Student: The target is the bacterial ribonuclease VapC.

Target sequence: MIYLESSALVKLVVAEPESSALRAYLAGQTGRVSSQLTRVEVLRAVRRANRPETTLRRAERTLERIALIPLDEPTLARAAALDPPALRSLDAIHLATALSIDRLHAVVTYDRRLADAAADAGLTVASPA

Starting nanobody, with both chains numbered sequentially: EVQVVESGGGLVQPGGSLRLSCAASGFSFSSDLQYVGWYRQAPGNQHERVAIILNNGATVYPDSVKGRFTISRDNAKNTGYLQMNSLKSEDTAVYYCATSKGGGYSLSSLYWGQGTQVTVSS

Predicted starting complex, target first:
């Protein structure tokens, strides 16, 4: 089971330097999970970087292949309480969501603050490049 | 019309077991359902999420029930299950099943049952 944070999901939709390494890493893995938050973050990132409607439809299809955990009250309460205080709100939601997953193999992210916070919380972090 | 019905609640002694069922109708788990979730609420408390199983088989448990509760789903019967073992008095609550249909963009797409009471008492 692999948690794909929004920075990783964008690389599956928009070709970036890390995209090939990321796809190779994921080819050996099953069970892709993330937060419902990514439906906002990924689609907005695609709109900012590129405006073709075909890319937005590809992002939607990509997200449909991923199990998305809802933003429920327990997740938000945990996110509000996570250390360190400097962790940005959206990263805290990703971390709280990832911490709730049984038998998680790794968190895949390219956000250094989230990566550090996840590692400090005892999660395995990957940033294939 | 989507309907969700919980069953299997009751009175049990500490250390006992119960199995809750969540029967859904109006859609097919195999083609439509994104997840099955179990939530509970005791009087005076907020809702607590006690288990989720996603369409890819991923499961989510809080520390308070981890190792004691097991969520599963039977897509052929359109039914989710919560096996509760080693029950404690603090597990006393109304248990609610929630399901989603299709791509589930928001919590407003959740379908909730009416709840089933679980009471753990000597």
């Amino acid at each position: 089971m692999i948690y794909l944070e929004s920075s990783a999901l964008v690389k599956l939709v928009v070709a970036e330097p890390e995209s090939s390494a990321l796809r190779a890493y994921l080819a050996g893995q099953t069970g892709r999970v993330s937060s419902q938050l990514t439906r906002v973050e990924v689609l907005r990132a695609v709109r900012r970087a590129n405006r073709p409607e075909t890319t937005l439809r590809r992002a939607e299809r990509t997200l449909e292949r991923i199990a998305l955990i809802p933003l429920d009250e327990p997740t938000l309460a945990r996110a509000a309480a996570l250390d360190p205080p400097a962790l940005r709100s959206l990263d805290a939601i990703h971390l709280a969501t990832a911490l709730s997953i049984d038998r998680l193999h790794a968190v895949v992210t390219y956000d250094r603050r989230l990566a550090d916070a996840a590692a400090d919380a005892g999660l395995t972090v990957a940033s294939p490049a | 019309e989507v309907q969700v019905v919980e069953s299997g609640g009751g009175l049990v002694q500490p250390g006992g077991s119960l199995r809750l069922s969540c029967a859904a109708s109006g859609f097919s788990f195999s083609s439509d359902l994104q997840y099955v979730g179990w939530y509970r609420q005791a009087p005076g408390n907020q809702h607590e999420r006690v288990a989720i199983i996603l369409n890819n088989g991923a499961t989510v448990y809080p520390d308070s029930v981890k190792g004691r509760f097991t969520i599963s789903r039977d897509n052929a019967k359109n039914t989710g299950y919560l096996q509760m073992n080693s029950l404690k008095s603090e597990d006393t609550a109304v248990y609610y099943c929630a399901t989603s249909k299709g791509g589930g963009y928001s919590l407003s797409s959740l379908y909730w049952g009416q709840g089933t009471q679980v009471t753990v008492s000597s």

Tutor: None of these binders has been made or tested, so every structure and binding effect is a prediction.

Student: The first mutant has A58→G and V60→I in CDR2. A58 rests on target M1, and V60 on target I69, S100 and I101. Is it predicted to be the better binder?

Tutor: No, predicted comparable, so the starting design remains the current lead. G58 only grazes M1, I60 keeps I69 and I101, and binder Y105 gains a hydrogen bond to target E60. Small gains and losses may cancel.

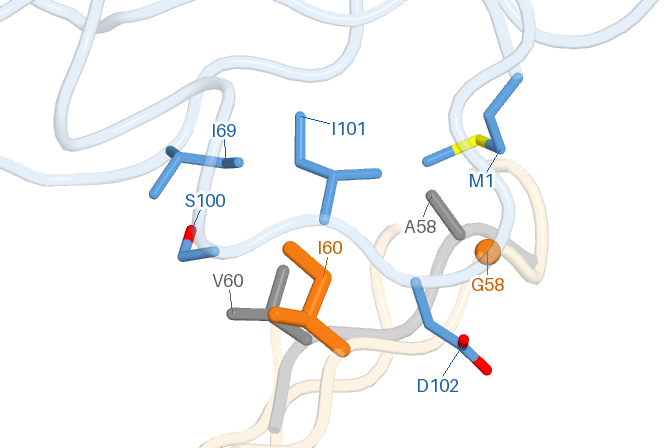
A58→G and V60→I, with old side chains gray, new ones orange, and target M1, I69, S100, I101 and D102 blue. Each close-up shows one of several predicted models, with close polar atoms joined by dashes; the discussion ignores those that don't recur across predictions.

Student: Does binding get worse or better with T59→H and V60→Q? T59 brushes target D102, while V60 sits against target I69, S100 and I101.

Tutor: Worse, most likely. No reliable binding arrangement emerges, though polar glutamine plausibly suits the two isoleucines poorly.

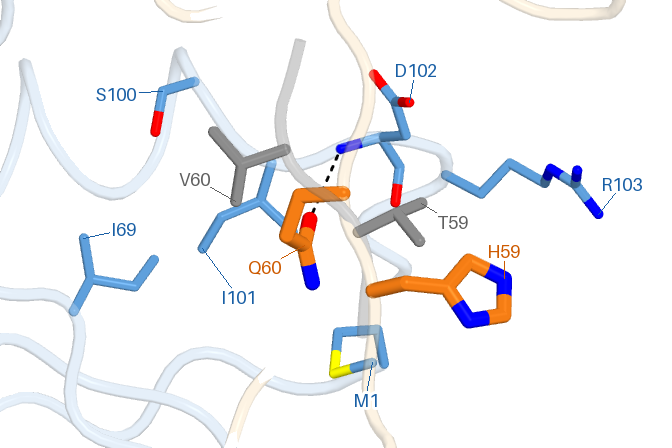
T59→H and V60→Q beside target I69, S100, I101 and D102.

Student: Which direction does binding move with L33→N, at a CDR1 position without lasting target contact?

Tutor: Nowhere; the prediction stays flat. Asparagine makes no lasting contact either, which may be why. The replacement is not kept.

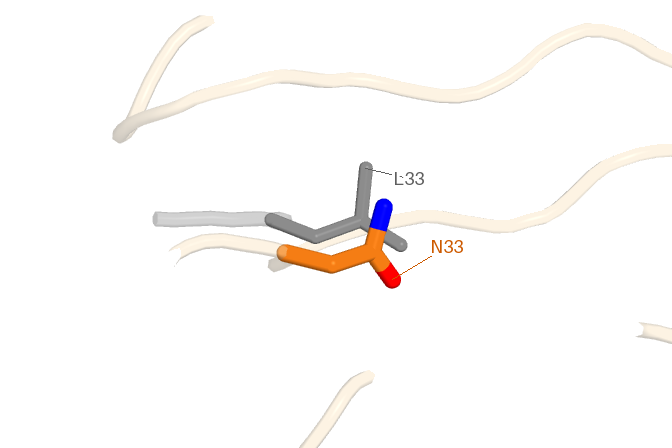
L33→N, with no target residue near enough to show.

Student: In CDR2, N56 lightly touches target M1, G31, R32 and A67, and Y61 leans on target D102. Is N56→S with Y61→F predicted to bind better?

Tutor: No, predicted worse. The mutant's placement is uncertain, so contacts cannot tell us whether the shorter side chain or the missing hydroxyl matters.

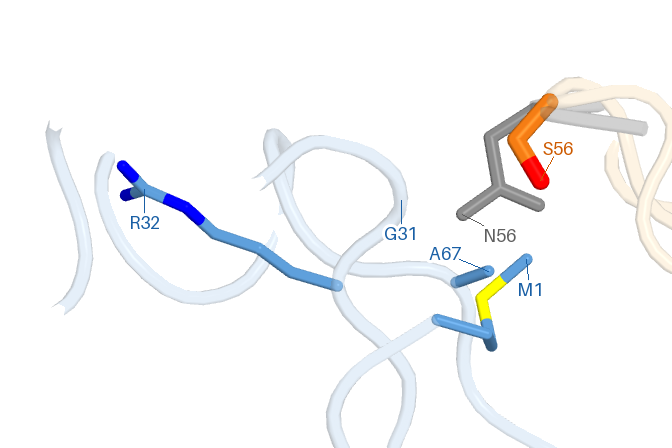
N56→S overlaid on the earlier pose, near target M1, G31, R32 and A67.

Student: Is binding worse or better with I52→D and Y61→G? I52 has no regular target partner, and Y61 lies against target D102.

Tutor: Worse, most likely, with no dependable pose. Glycine removes the ring, and aspartate may unsettle CDR2 by putting charge in a hydrophobic position.

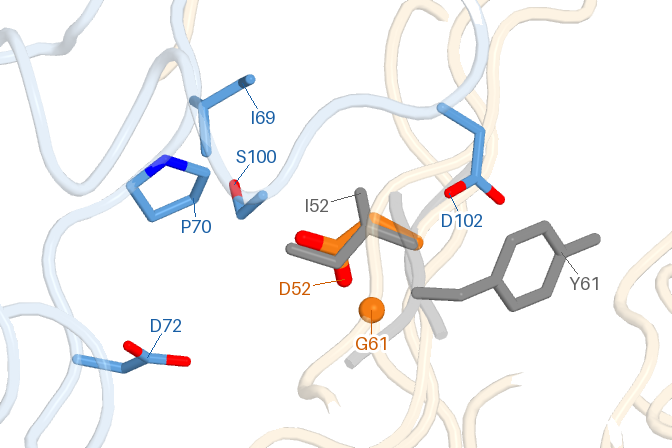
I52→D and Y61→G with target I69, P70, D72, S100 and D102.

Student: L54 in CDR2 packs against target A67. Which way does binding move with L54→R?

Tutor: Downward, in the prediction. No clear pose emerges, but a long, charged side chain probably fits this nonpolar spot badly. The starting design is still the current lead.

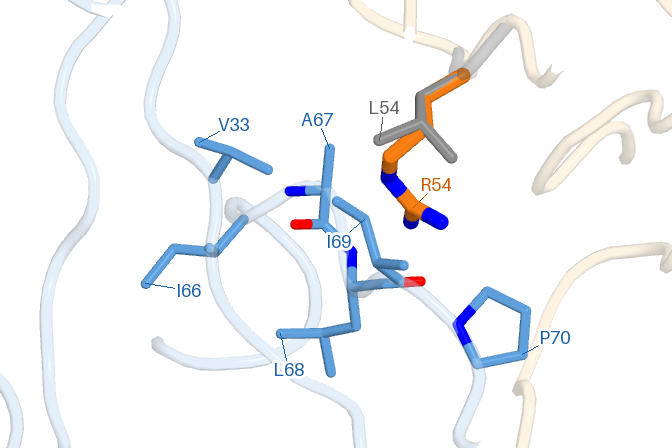
L54→R overlaid on the earlier pose, near target V33, A67, L68 and I69.

Student: Take N56→I with L107→A. N56 skims target M1, G31, R32 and A67, while L107 in CDR3 has no persistent contact. Is this the better predicted binder?

Tutor: Yes, predicted far better, and it becomes the current lead. I56 settles on target G31, and the A107 backbone hydrogen-bonds to target R39. Binder H47 also meets target E73 and P74, although binder K66 comes near the like-charged target R103. Isoleucine may pack more snugly while alanine lets CDR3 approach, but their contributions cannot be separated.

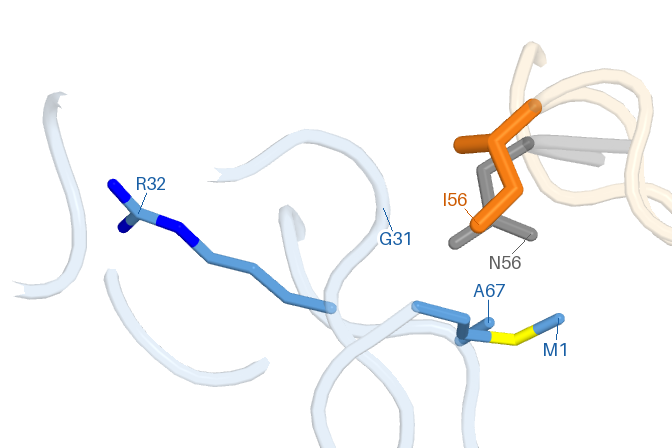
N56→I among target M1, G31, R32 and A67.

Student: Y105 in CDR3 now lies among target R39, L43, E60, L63 and E64. It hydrogen-bonds to E60 and, through its backbone, to R39 and L63. Does Y105→F make binding worse or better?

Tutor: Better, most likely, so F105 joins the current lead. It loses the E60 hydrogen bond but keeps the other contacts and adds a backbone bond to E64. Binder L54 gains target V33, while binder H47 leaves target P74. The pocket, lined partly by leucines, seems to prefer the ring without its hydroxyl.

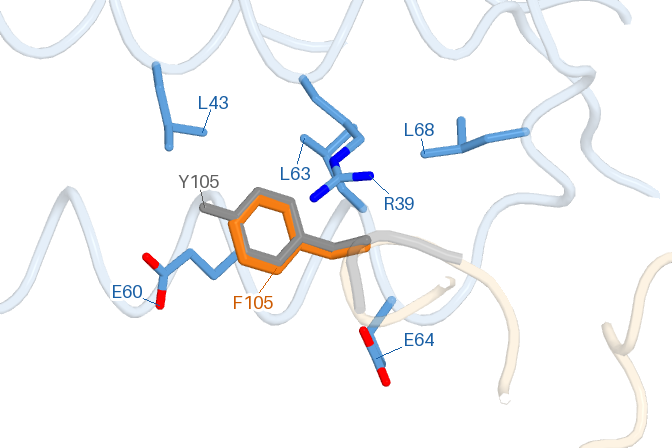
Y105→F among target R39, L43, E60, L63 and E64.

Student: Where does binding go with G104→S and F105→Y? F105 fills that pocket, and G104 grazes target Q36, L63, E64, I66 and L68.

Tutor: Sharply downward, by prediction, with no trustworthy pose. Restoring the hydroxyl probably costs something, and serine may hinder a backbone shape that glycine allows.

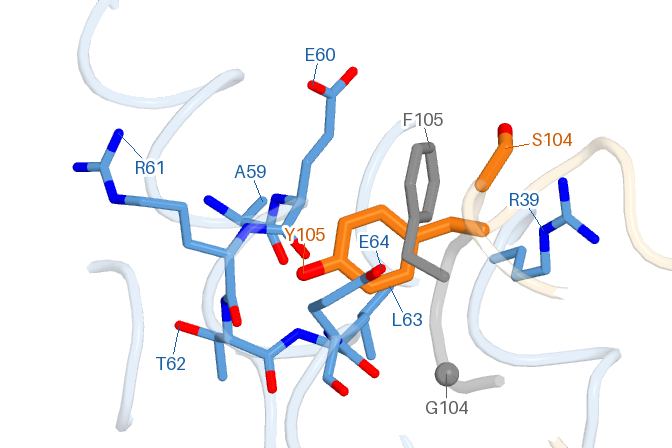
G104→S and F105→Y overlaid on the earlier pose, near target R39, E60, L63 and E64.

Student: Neither Q34 in CDR1 nor N55 in CDR2 consistently touches the target. Is Q34→N with N55→S predicted to improve binding?

Tutor: No, predicted far worse. Neither new residue makes steady contact. Elsewhere, binder Y39, H47 and L54 lose contacts with target P74, E73 and M1, respectively, while binder R49 and I56 gain packing. These mixed changes do not explain so large a drop.

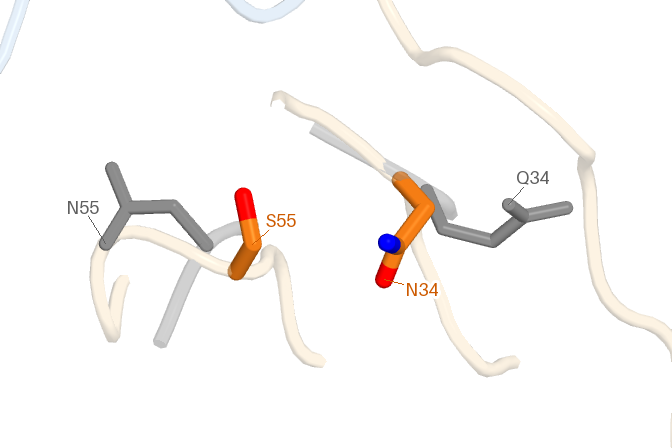
Q34→N and N55→S, with no target residue close enough to draw.

Student: Does binding get worse or better with T59→I and F105→L? T59 now lacks a stable partner, and F105 touches target R39, L43, E60, L63 and E64.

Tutor: Far worse, most likely. I59 only brushes target D102, while L105 loses L43, E64 and the backbone bond to L63. Binder L54 also loses packing, though binder A58 and V60 gain some. Leucine probably underfills the pocket, but T59→I may contribute too.

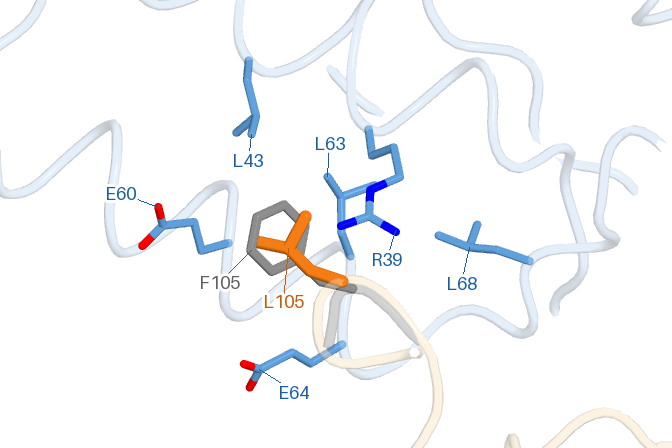
F105→L among target R39, L43, E60, L63 and E64.

Student: Which direction does binding take with V36→M and V60→I? V36 in CDR1 has no sustained contact, and V60 now rests on target I101.

Tutor: Upward, as modelled, and both enter the current lead. M36 has no sustained contact either, but I60 spans target M1 and I101. Binder I56 gains packing on target G31 and A67, and binder A58 on target M1, while binder L33 loses target R65, I66 and A67. The larger isoleucine may fill the patch better, yet it gave no predicted gain alongside A58→G, so it cannot take sole credit.

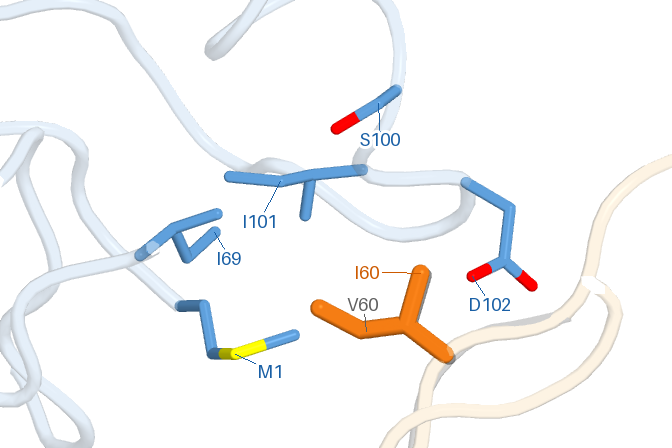
V60→I beside target M1, I69, S100 and I101.

Student: Q34 now hydrogen-bonds to the backbone of target L68, and the A107 backbone to target R39. Is Q34→N with A107→L predicted to bind better?

Tutor: No, predicted far worse, without a reliable pose. Asparagine may be too short to reach L68, and leucine may crowd the loop near R39. Either could be responsible.

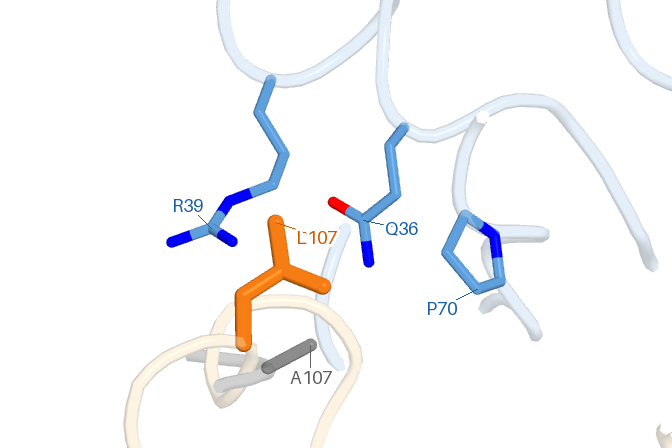
A107→L near target Q36, R39 and P70.

Student: Is binding worse or better with F105→R and S106→K? F105 nestles against target L43, E60, L63 and E64, and S106 hydrogen-bonds to E64 through both backbone and side chain.

Tutor: Far worse, most likely. R105 forms a salt bridge with E60, and the K106 backbone bonds to target R39. However, the L43, L63 and E64 contacts vanish, binder A107 loses R39, and binder I60 loses target M1. The charge pair apparently cannot make up for the ring and hydrogen bonds.

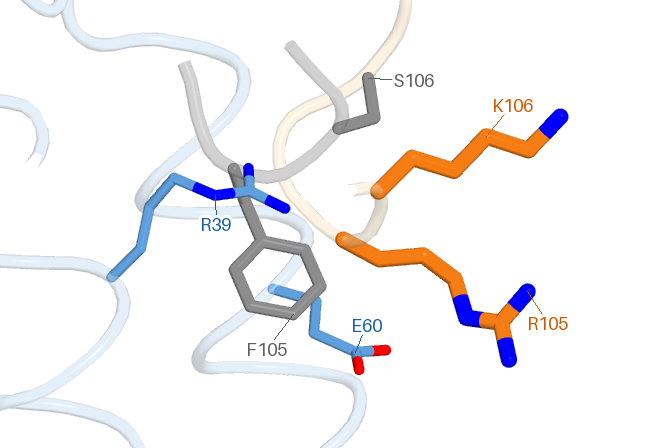
F105→R and S106→K near target R39 and E60, with the old binder overlaid on the new pose.

Student: Which way does binding move with L54→F and F105→Y? L54 touches target A67, and F105 occupies the same pocket.

Tutor: Steeply downward, in the prediction. F54 reaches target A67, L68 and I69, but the binder shifts, and Y105 keeps only target L43 and E64. Binder Y39 loses target D72 and P74, though binder R49 and T59 gain contacts. The added bulk may push the interface out of register.

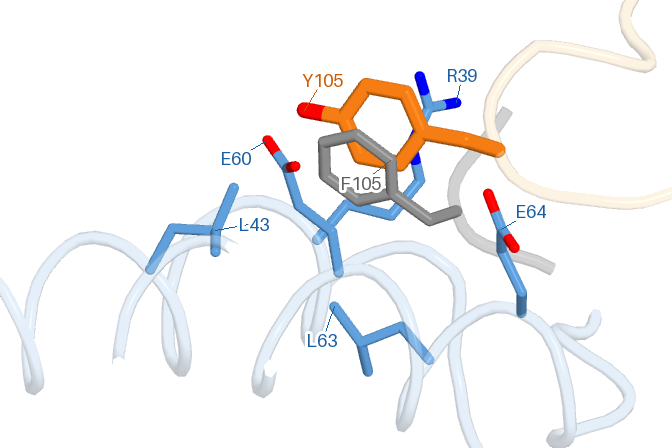
F105→Y among target R39, L43, E60, L63 and E64.

Student: Which design is best overall?

Tutor: The one carrying V36→M, N56→I, V60→I, Y105→F and L107→A. It is predicted to bind far better than the start, with a confidently modelled interface.

Final sequence: EVQVVESGGGLVQPGGSLRLSCAASGFSFSSDLQYMGWYRQAPGNQHERVAIILNIGATIYPDSVKGRFTISRDNAKNTGYLQMNSLKSEDTAVYYCATSKGGGFSASSLYWGQGTQVTVSS

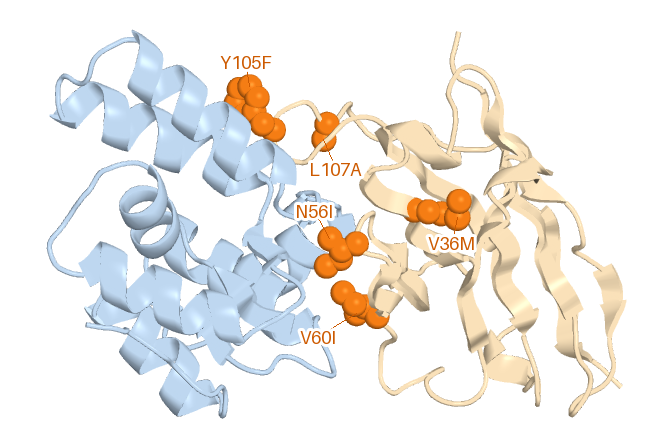
The final complex, with the target pale blue, the binder pale orange, and side chains that differ from the start as orange spheres.

Student: What does this target want from a binder?

Tutor: The predictions favor phenylalanine at binder position 105, against target L43, E60, L63 and E64. Small residues surround it, G103, G104, S106 and A107, whose backbones hydrogen-bond to target E64 or R39.

In CDR2, they favor modest nonpolar side chains, L54, I56, A58 and I60, over target M1, G31, A67 and I101. Binder Y35 and L110 cover target P70. Polar anchors complete the interface: binder Q34 to the target L68 backbone, binder Y39 and R49 to target D72, binder H47 to target E73, and binder K66 to target D102.

They argue against arginine at binder position 54 and tyrosine at 105. With less certainty, because the replacements come in pairs, they also disfavor leucine or arginine at 105, enlarging its neighbors, shortening Q34, placing glutamine at 60 and replacing Y61.